Student: How does a small helical protein grip a surface where greasy side chains lie among charged and polar ones? That is the problem posed by this site on the CRISPR-associated endoribonuclease Cas2 from Acetobacteraceae.

The target sequence is: MKAEETRFLWLIIFFDLPVRTKIQRRQAAQFRNFLRDDGFIMLQYSVYVRVGRGQDSLDKHLRRVRTALPKEGSVRALQVTDKQYGRMEIMLGLAKKTEGIGTKQMVLL

The starting minibinder is: SNFLSKEELIPILKMAISQAKKQMKDAGVKDKKYEKILKEAEETYKKAEAGEDVSKDEIIMAILLLVYVMRKIAEMQ

Here is the predicted structure of the unmutated complex.
Amino acid sequence: MKAEETRFLWLIIFFDLPVRTKIQRRQAAQFRNFLRDDGFIMLQYSVYVRVGRGQDSLDKHLRRVRTALPKEGSVRALQVTDKQYGRMEIMLGLAKKTEGIGTKQMVLL
Amino acid sequence: SNFLSKEELIPILKMAISQAKKQMKDAGVKDKKYEKILKEAEETYKKAEAGEDVSKDEIIMAILLLVYVMRKIAEMQ
């Protein structure tokens, strides 16, 4: 049983699919269309991201991606917590959100 | 839990580096901050691939910083 403390999770799909033949190009396009239809946002043709509420939502979308995998190439999925994603924003100097963490002394980094 | 091992994270970092580098080139982006993120991610990848002492958290952060770069470039398009 996973803890309920995780509010939102980020699911990032990275893939490298062959596109030399007509069939391969069609399969790659079908996979990208599947991701878009399942609520992923394209960052570039081979990287898609989706937000999920809790681990159960993430697991559901991972199962759906697994059913739509193309026959060739590689597909990799990375999940991160909203807190890990927020740490990245702080490291980048986008720290206006630290003013929104209660009392302005929250940035621990 | 879907915790990935270092061995599973390293290929993802390699893919993210390649994709961010291509996207920066195709978009003509020369931002010093993004170039630094890319350079540091490449250094992290080389250390991790060589079996040097790199934590999973360091690898994940490098990947996330690259995802940020790719997202920001996509927003410019």

Tutor: It has to cover the hydrophobic patches on the target's strands and helices while leaving polar groups with partners or water. All structures and binding outcomes here are computational estimates, and none has been measured.

Student: The first round mutates the binder with Leu4→Ile + Leu64→Ser. What is at stake?

Tutor: Leu4, in a loop, only grazes the target, while Leu64 in helix 3 rests against the target's Val80, Gln84 and Met88. The pair scores far below the start, with no reliable placement of the binder. Small, polar serine probably leaves that patch uncovered, though the two mutations cannot be separated.

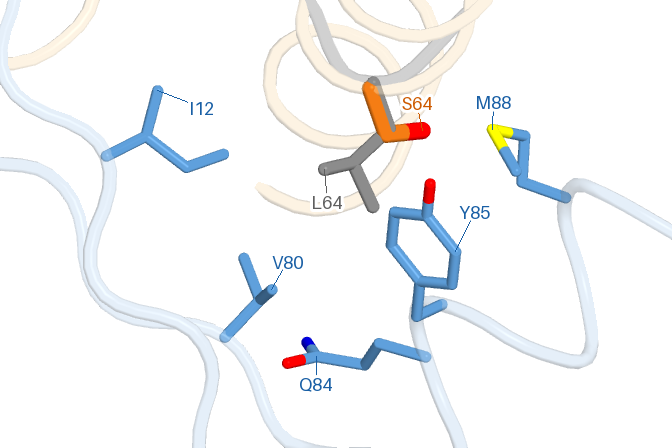
Leu64→Ser is overlaid on the earlier pose near Val80, Gln84 and Met88, with the old side chain gray, the new one orange and target residues blue. The close-ups each come from a single predicted structure, whose polar contacts are dashed; the description keeps to bonds found in a majority of the models.

Student: What about Pro11→Thr?

Tutor: Pro11, in helix 1, leans on the target's Arg76. Predicted binding is about unchanged, so the start remains the best design so far. Threonine touches the same arginine, which suggests the contact does not need proline's ring.

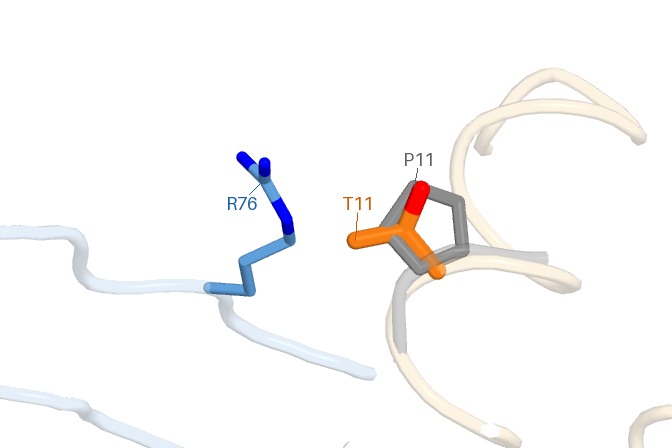
Pro11→Thr is shown beside the target's Arg76.

Student: And Val67→Ile?

Tutor: Val67, in helix 3, meets the target's strand residues Ile12 and Phe14. The variant is predicted to bind more weakly. Isoleucine keeps both partners, but other contacts go, including the binder's Gln23 hydrogen bond to the backbone of the target's Leu43. The extra carbon may push helix 1 out of place.

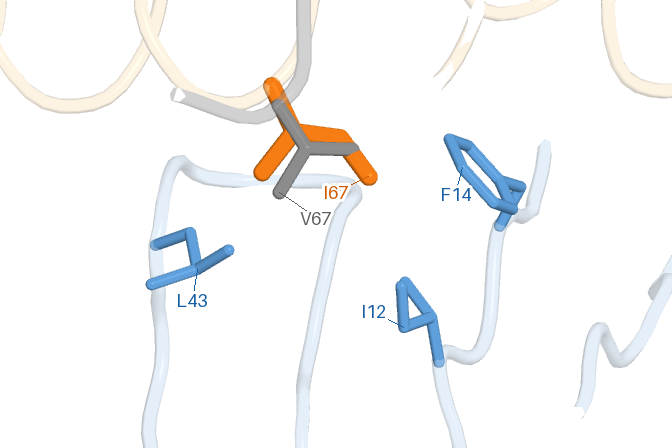
Val67→Ile is shown with the target's Ile12, Phe14 and Leu43.

Student: How does Ile37→Trp fare?

Tutor: Ile37, in helix 2, just brushes the target's Leu92. This one scores far below the start. Tryptophan does press against Leu92, but the binder's Lys33 loses its hydrogen bond to that residue's backbone, and the binder's Leu65 leaves the target's Met88. The bulky ring seems to disturb its neighbours.

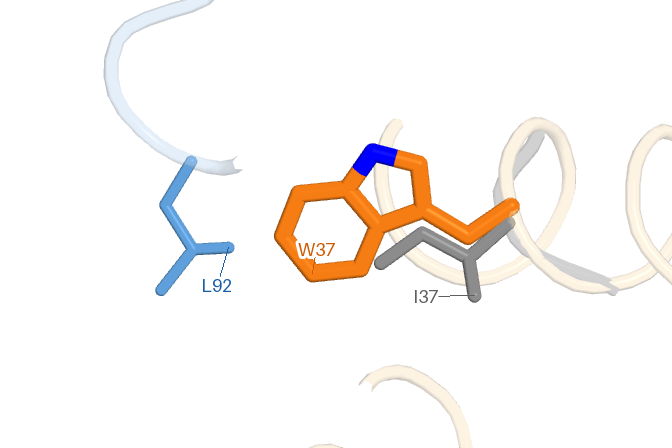
Ile37→Trp is shown near the target's Leu92, with the old binder overlaid on the new pose.

Student: What happens with Ala16→Val + Met61→Leu?

Tutor: Ala16, in helix 1, touches the target's Phe14, and Met61, in helix 3, spans its Gln84, Arg87, Met88 and Met91. Together the mutations are predicted to weaken binding. Valine still meets Phe14, but leucine misses Gln84, and the binder's Gln19 and Gln23 lose contacts. Either added branch could be spoiling the fit.

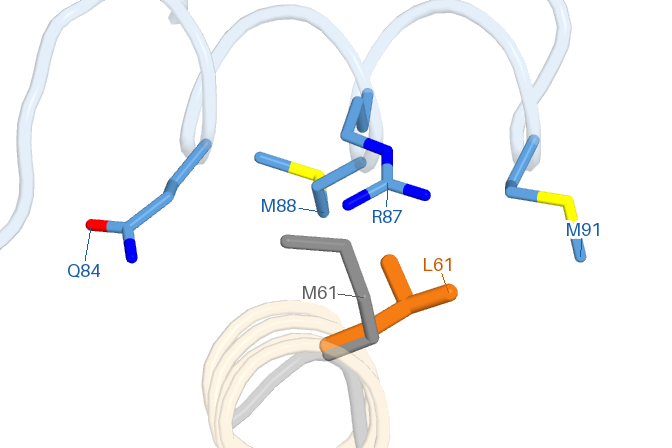
Met61→Leu is shown among the target's Gln84, Arg87, Met88 and Met91.

Student: And Ala16→Trp + Leu64→Tyr?

Tutor: These replace the alanine on the target's Phe14 and the leucine on its Val80, Gln84 and Met88. The design scores far below the start and has no dependable pose. Crowding is plausible with two large rings, but neither can be singled out.

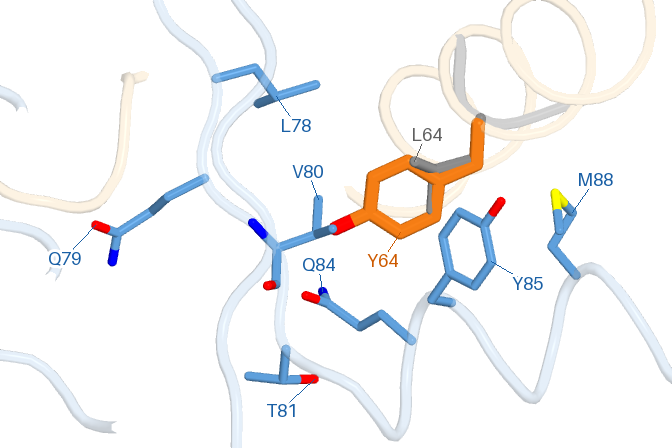
Leu64→Tyr is overlaid on the earlier pose near the target's Val80, Gln84, Tyr85 and Met88.

Student: What does Gln23→Glu + Arg71→Gln do?

Tutor: Gln23, in helix 1, hydrogen-bonds to the backbone of the target's Leu43 and touches its Gln44. Arg71, in helix 3, lies against Leu43 too. Predicted binding is much weaker, and the pose becomes uncertain. Glutamate lacks glutamine's hydrogen-bond donor, and glutamine has less reach than arginine, so either could matter.

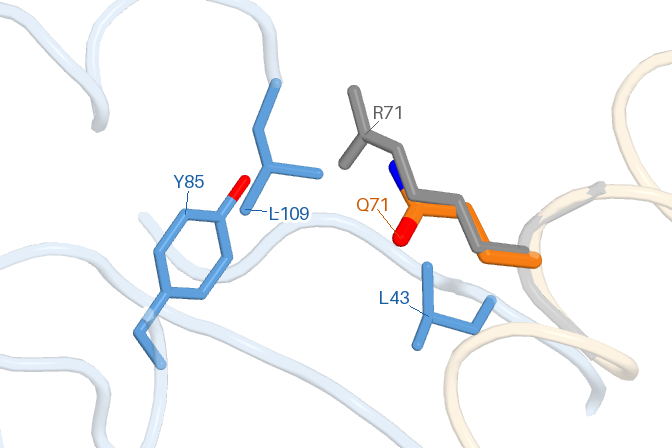
Arg71→Gln is shown with the target's Leu43, Tyr85 and Leu109.

Student: How about Met15→Tyr?

Tutor: Met15, in helix 1, stretches across the target's Phe14, Phe15, Asp16 and Arg76. The variant scores below the start. Tyrosine hydrogen-bonds to the target's Ser46 and Phe15 backbone but gives up methionine's broad packing. The new bonds apparently do not repay that loss.

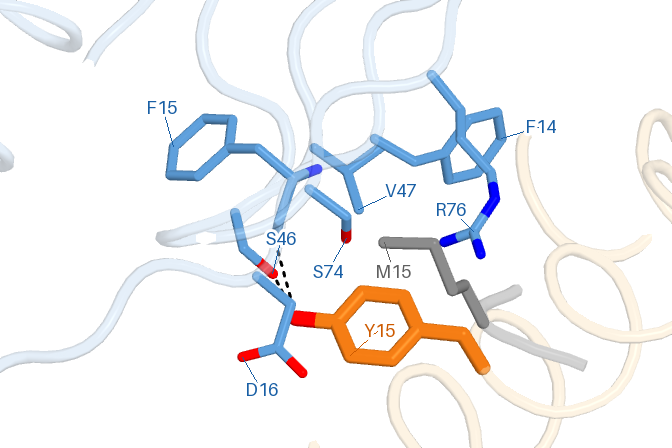
Met15→Tyr is shown with the target's Phe14, Phe15, Asp16, Ser46 and Arg76.

Student: What about Leu64→Phe alone?

Tutor: This is again the leucine against the target's Val80, Gln84 and Met88. The variant is predicted to bind far more weakly, without a trustworthy pose. Phenylalanine is hydrophobic too, so the site probably needs leucine's size and shape, which also fits the serine and tyrosine rounds.

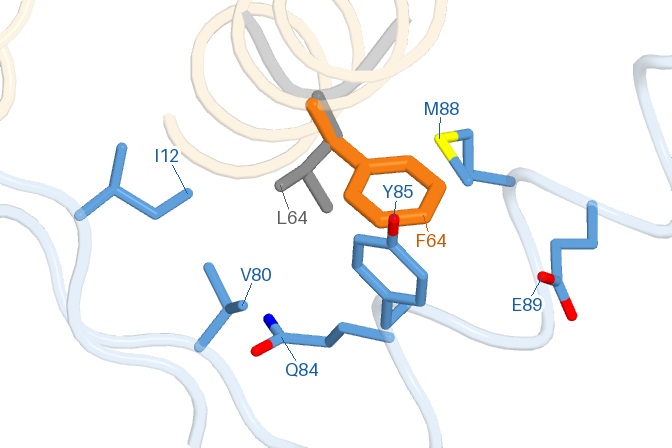
Leu64→Phe is overlaid on the earlier pose near the target's Ile12, Val80, Gln84 and Met88.

Student: And Lys33→Met?

Tutor: Lys33, in helix 2, touches the target's Leu92 and hydrogen-bonds to its backbone. The variant scores below the start. Methionine instead contacts the target's Ala95, Lys96 and Glu99, and the binder's Asp31 ends up near that glutamate. Losing lysine's hydrogen bond and bringing two negative charges together may both cost something.

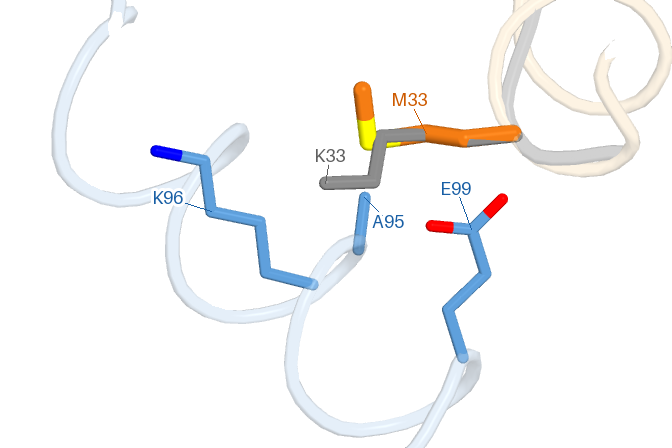
Lys33→Met is shown near the target's Ala95, Lys96 and Glu99, with the old binder overlaid on the new pose.

Student: What comes of Met15→Arg + Gln19→Ala?

Tutor: Met15 covers the target's Phe14, Phe15, Asp16 and Arg76. Gln19, one turn along, hydrogen-bonds to the Phe15 backbone and touches the target's Gln44, Ser46 and Val47. The pair scores far below the start, with no convincing placement. Arginine could be repelled by the target's Arg76, or alanine could leave a gap.

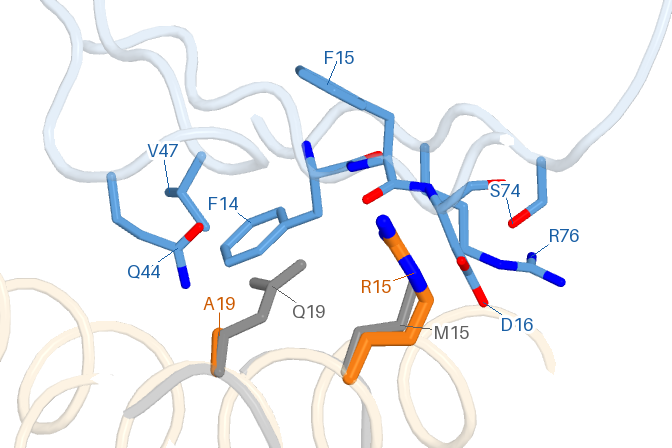
Met15→Arg + Gln19→Ala is overlaid on the earlier pose near the target's Phe14, Asp16, Gln44, Val47 and Arg76.

Student: And Ile37→Leu?

Tutor: That is the isoleucine skimming the target's Leu92. The variant scores level with the start, which stays the best design so far. Leucine makes equally faint contact, so this position seems to accept a similar volume, though not tryptophan's bulk.

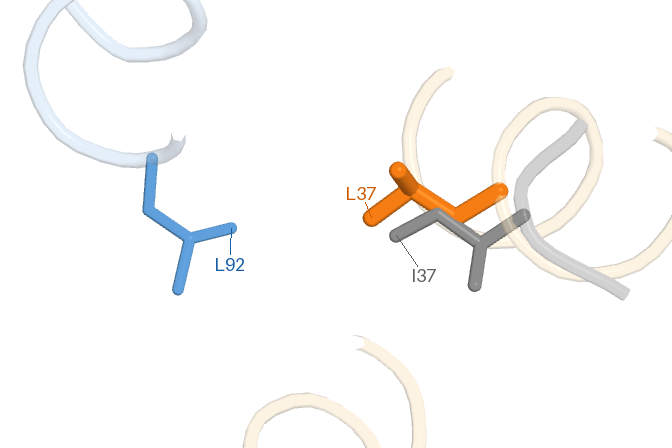
Ile37→Leu is shown beside the target's Leu92.

Student: What does Glu8→Pro do?

Tutor: Glu8, in a loop leading into helix 1, hardly reaches the target's Arg76. The variant is predicted to bind more tightly and becomes the best design so far. Proline has no lasting target contact, but the pose shifts: the binder's Phe3 meets Arg76, while its Gln23 loses the hydrogen bond to Leu43. Proline may stiffen the approach to the helix, but the contacts do not clearly explain the gain.

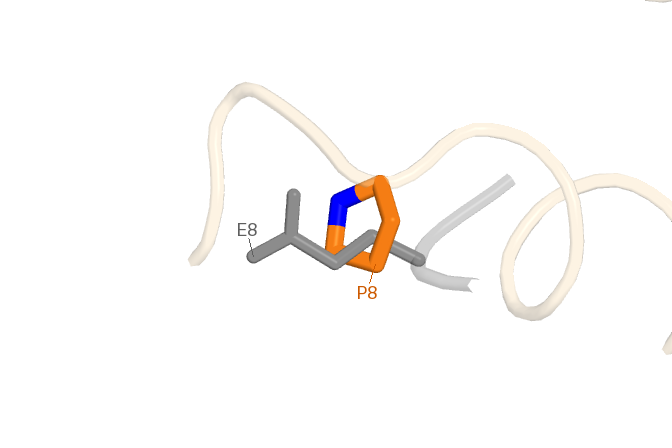
Glu8→Pro is shown with no target residue close enough to draw.

Student: With Pro8 in place, how does Leu65→Lys fare?

Tutor: Leu65, in helix 3, now lies against the target's Met88, Met91 and Leu92. The variant scores above the best design so far and replaces it. Lysine keeps all three partners, and the binder's Ile37 settles onto Leu92. Lysine's carbon chain can plausibly do the packing while its charged tip reaches water.

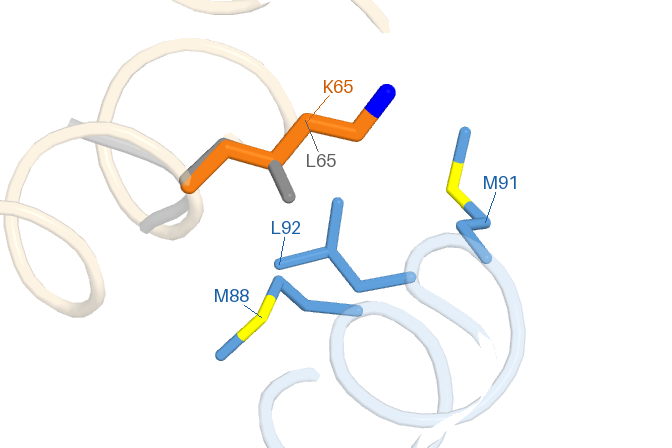
Leu65→Lys is shown with the target's Met88, Met91 and Leu92.

Student: Keeping Pro8 and Lys65, what about Gln19→Phe + Arg71→Trp?

Tutor: Here Gln19 hydrogen-bonds to the target's Ser46 and Phe15 backbone, and Arg71 rests on its Leu43. The pair is predicted to bind more tightly, giving a new best design so far. Phenylalanine covers the target's Gln44, Ser46 and Val47, while tryptophan spreads over its Trp10, Leu43 and Val49. Burying more nonpolar surface probably outweighs the lost hydrogen bonds, though neither ring can be credited alone.

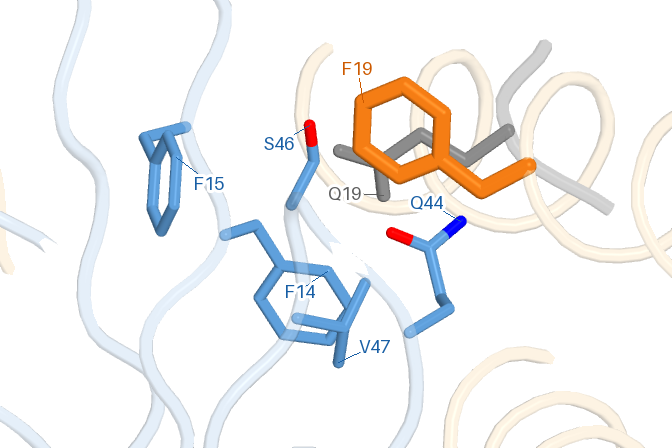
Gln19→Phe is shown with the target's Phe14, Phe15, Gln44, Ser46 and Val47.

Student: And Tyr68→Asp on that design?

Tutor: Tyr68, in helix 3, covers the target's Met88, Leu92 and Leu94. The variant scores far below the best design so far, and no credible pose emerges. Aspartate would remove the ring and hold a charge close to greasy side chains, with too short a chain to reach water easily.

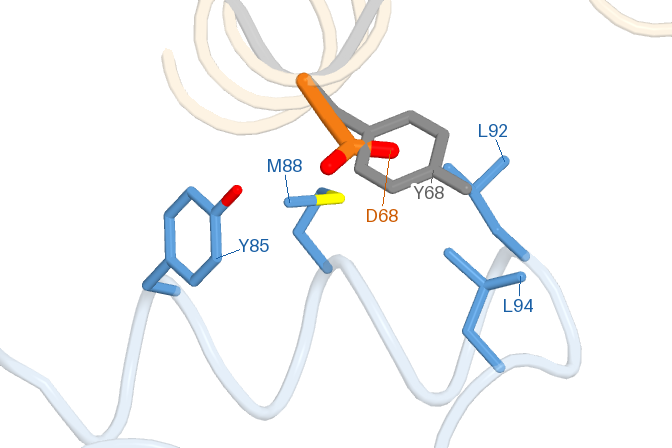
Tyr68→Asp is overlaid on the earlier pose near the target's Tyr85, Met88, Leu92 and Leu94.

Student: Which design is best overall?

Tutor: The one carrying Glu8→Pro + Gln19→Phe + Leu65→Lys + Arg71→Trp. It is predicted to bind far more tightly than the start, with a confidently modelled interface that again includes the binder's Gln23 hydrogen bond.

Its sequence is: SNFLSKEPLIPILKMAISFAKKQMKDAGVKDKKYEKILKEAEETYKKAEAGEDVSKDEIIMAILKLVYVMWKIAEMQ

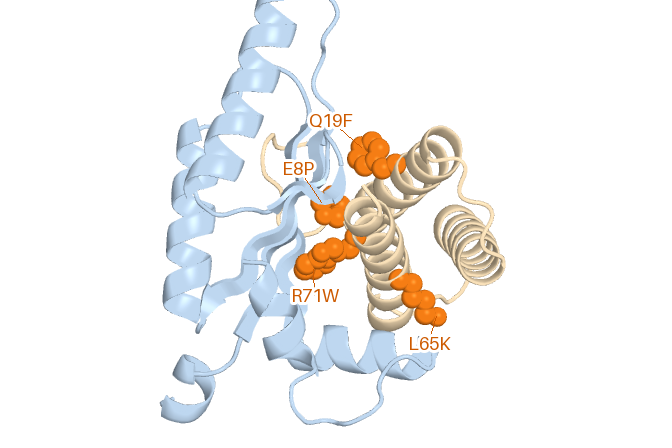
The whole final complex is shown with the target pale blue, the binder pale orange and side chains that differ from the start as orange spheres.

Student: So what does this target want from a binder?

Tutor: The predictions favor close-fitting, mostly hydrophobic cover of two surfaces. On the target's strands, they favor the binder's flexible Met15 and compact Val67 around Phe14, plus the pair Phe19 and Trp71 toward Val47 and Leu43. Around the target's Met88 and Leu92, they favor the binder's Leu64, aromatic Tyr68 and long-chained Lys65, with Met61 alongside.

Among polar contacts, they favor keeping the binder's Lys33 bonded to the target's backbone. Its Gln23 bond and the salt bridge from its Asp57 to the target's Arg87 are also present, though neither is tested alone. Away from the contact surface, they favor proline at binder position 8.

They disfavor rings at binder positions 15, 37 and 64, extra bulk at 67, and a short, charged side chain at 68. Large rings appear to help only where there is room for them and target surface left to cover.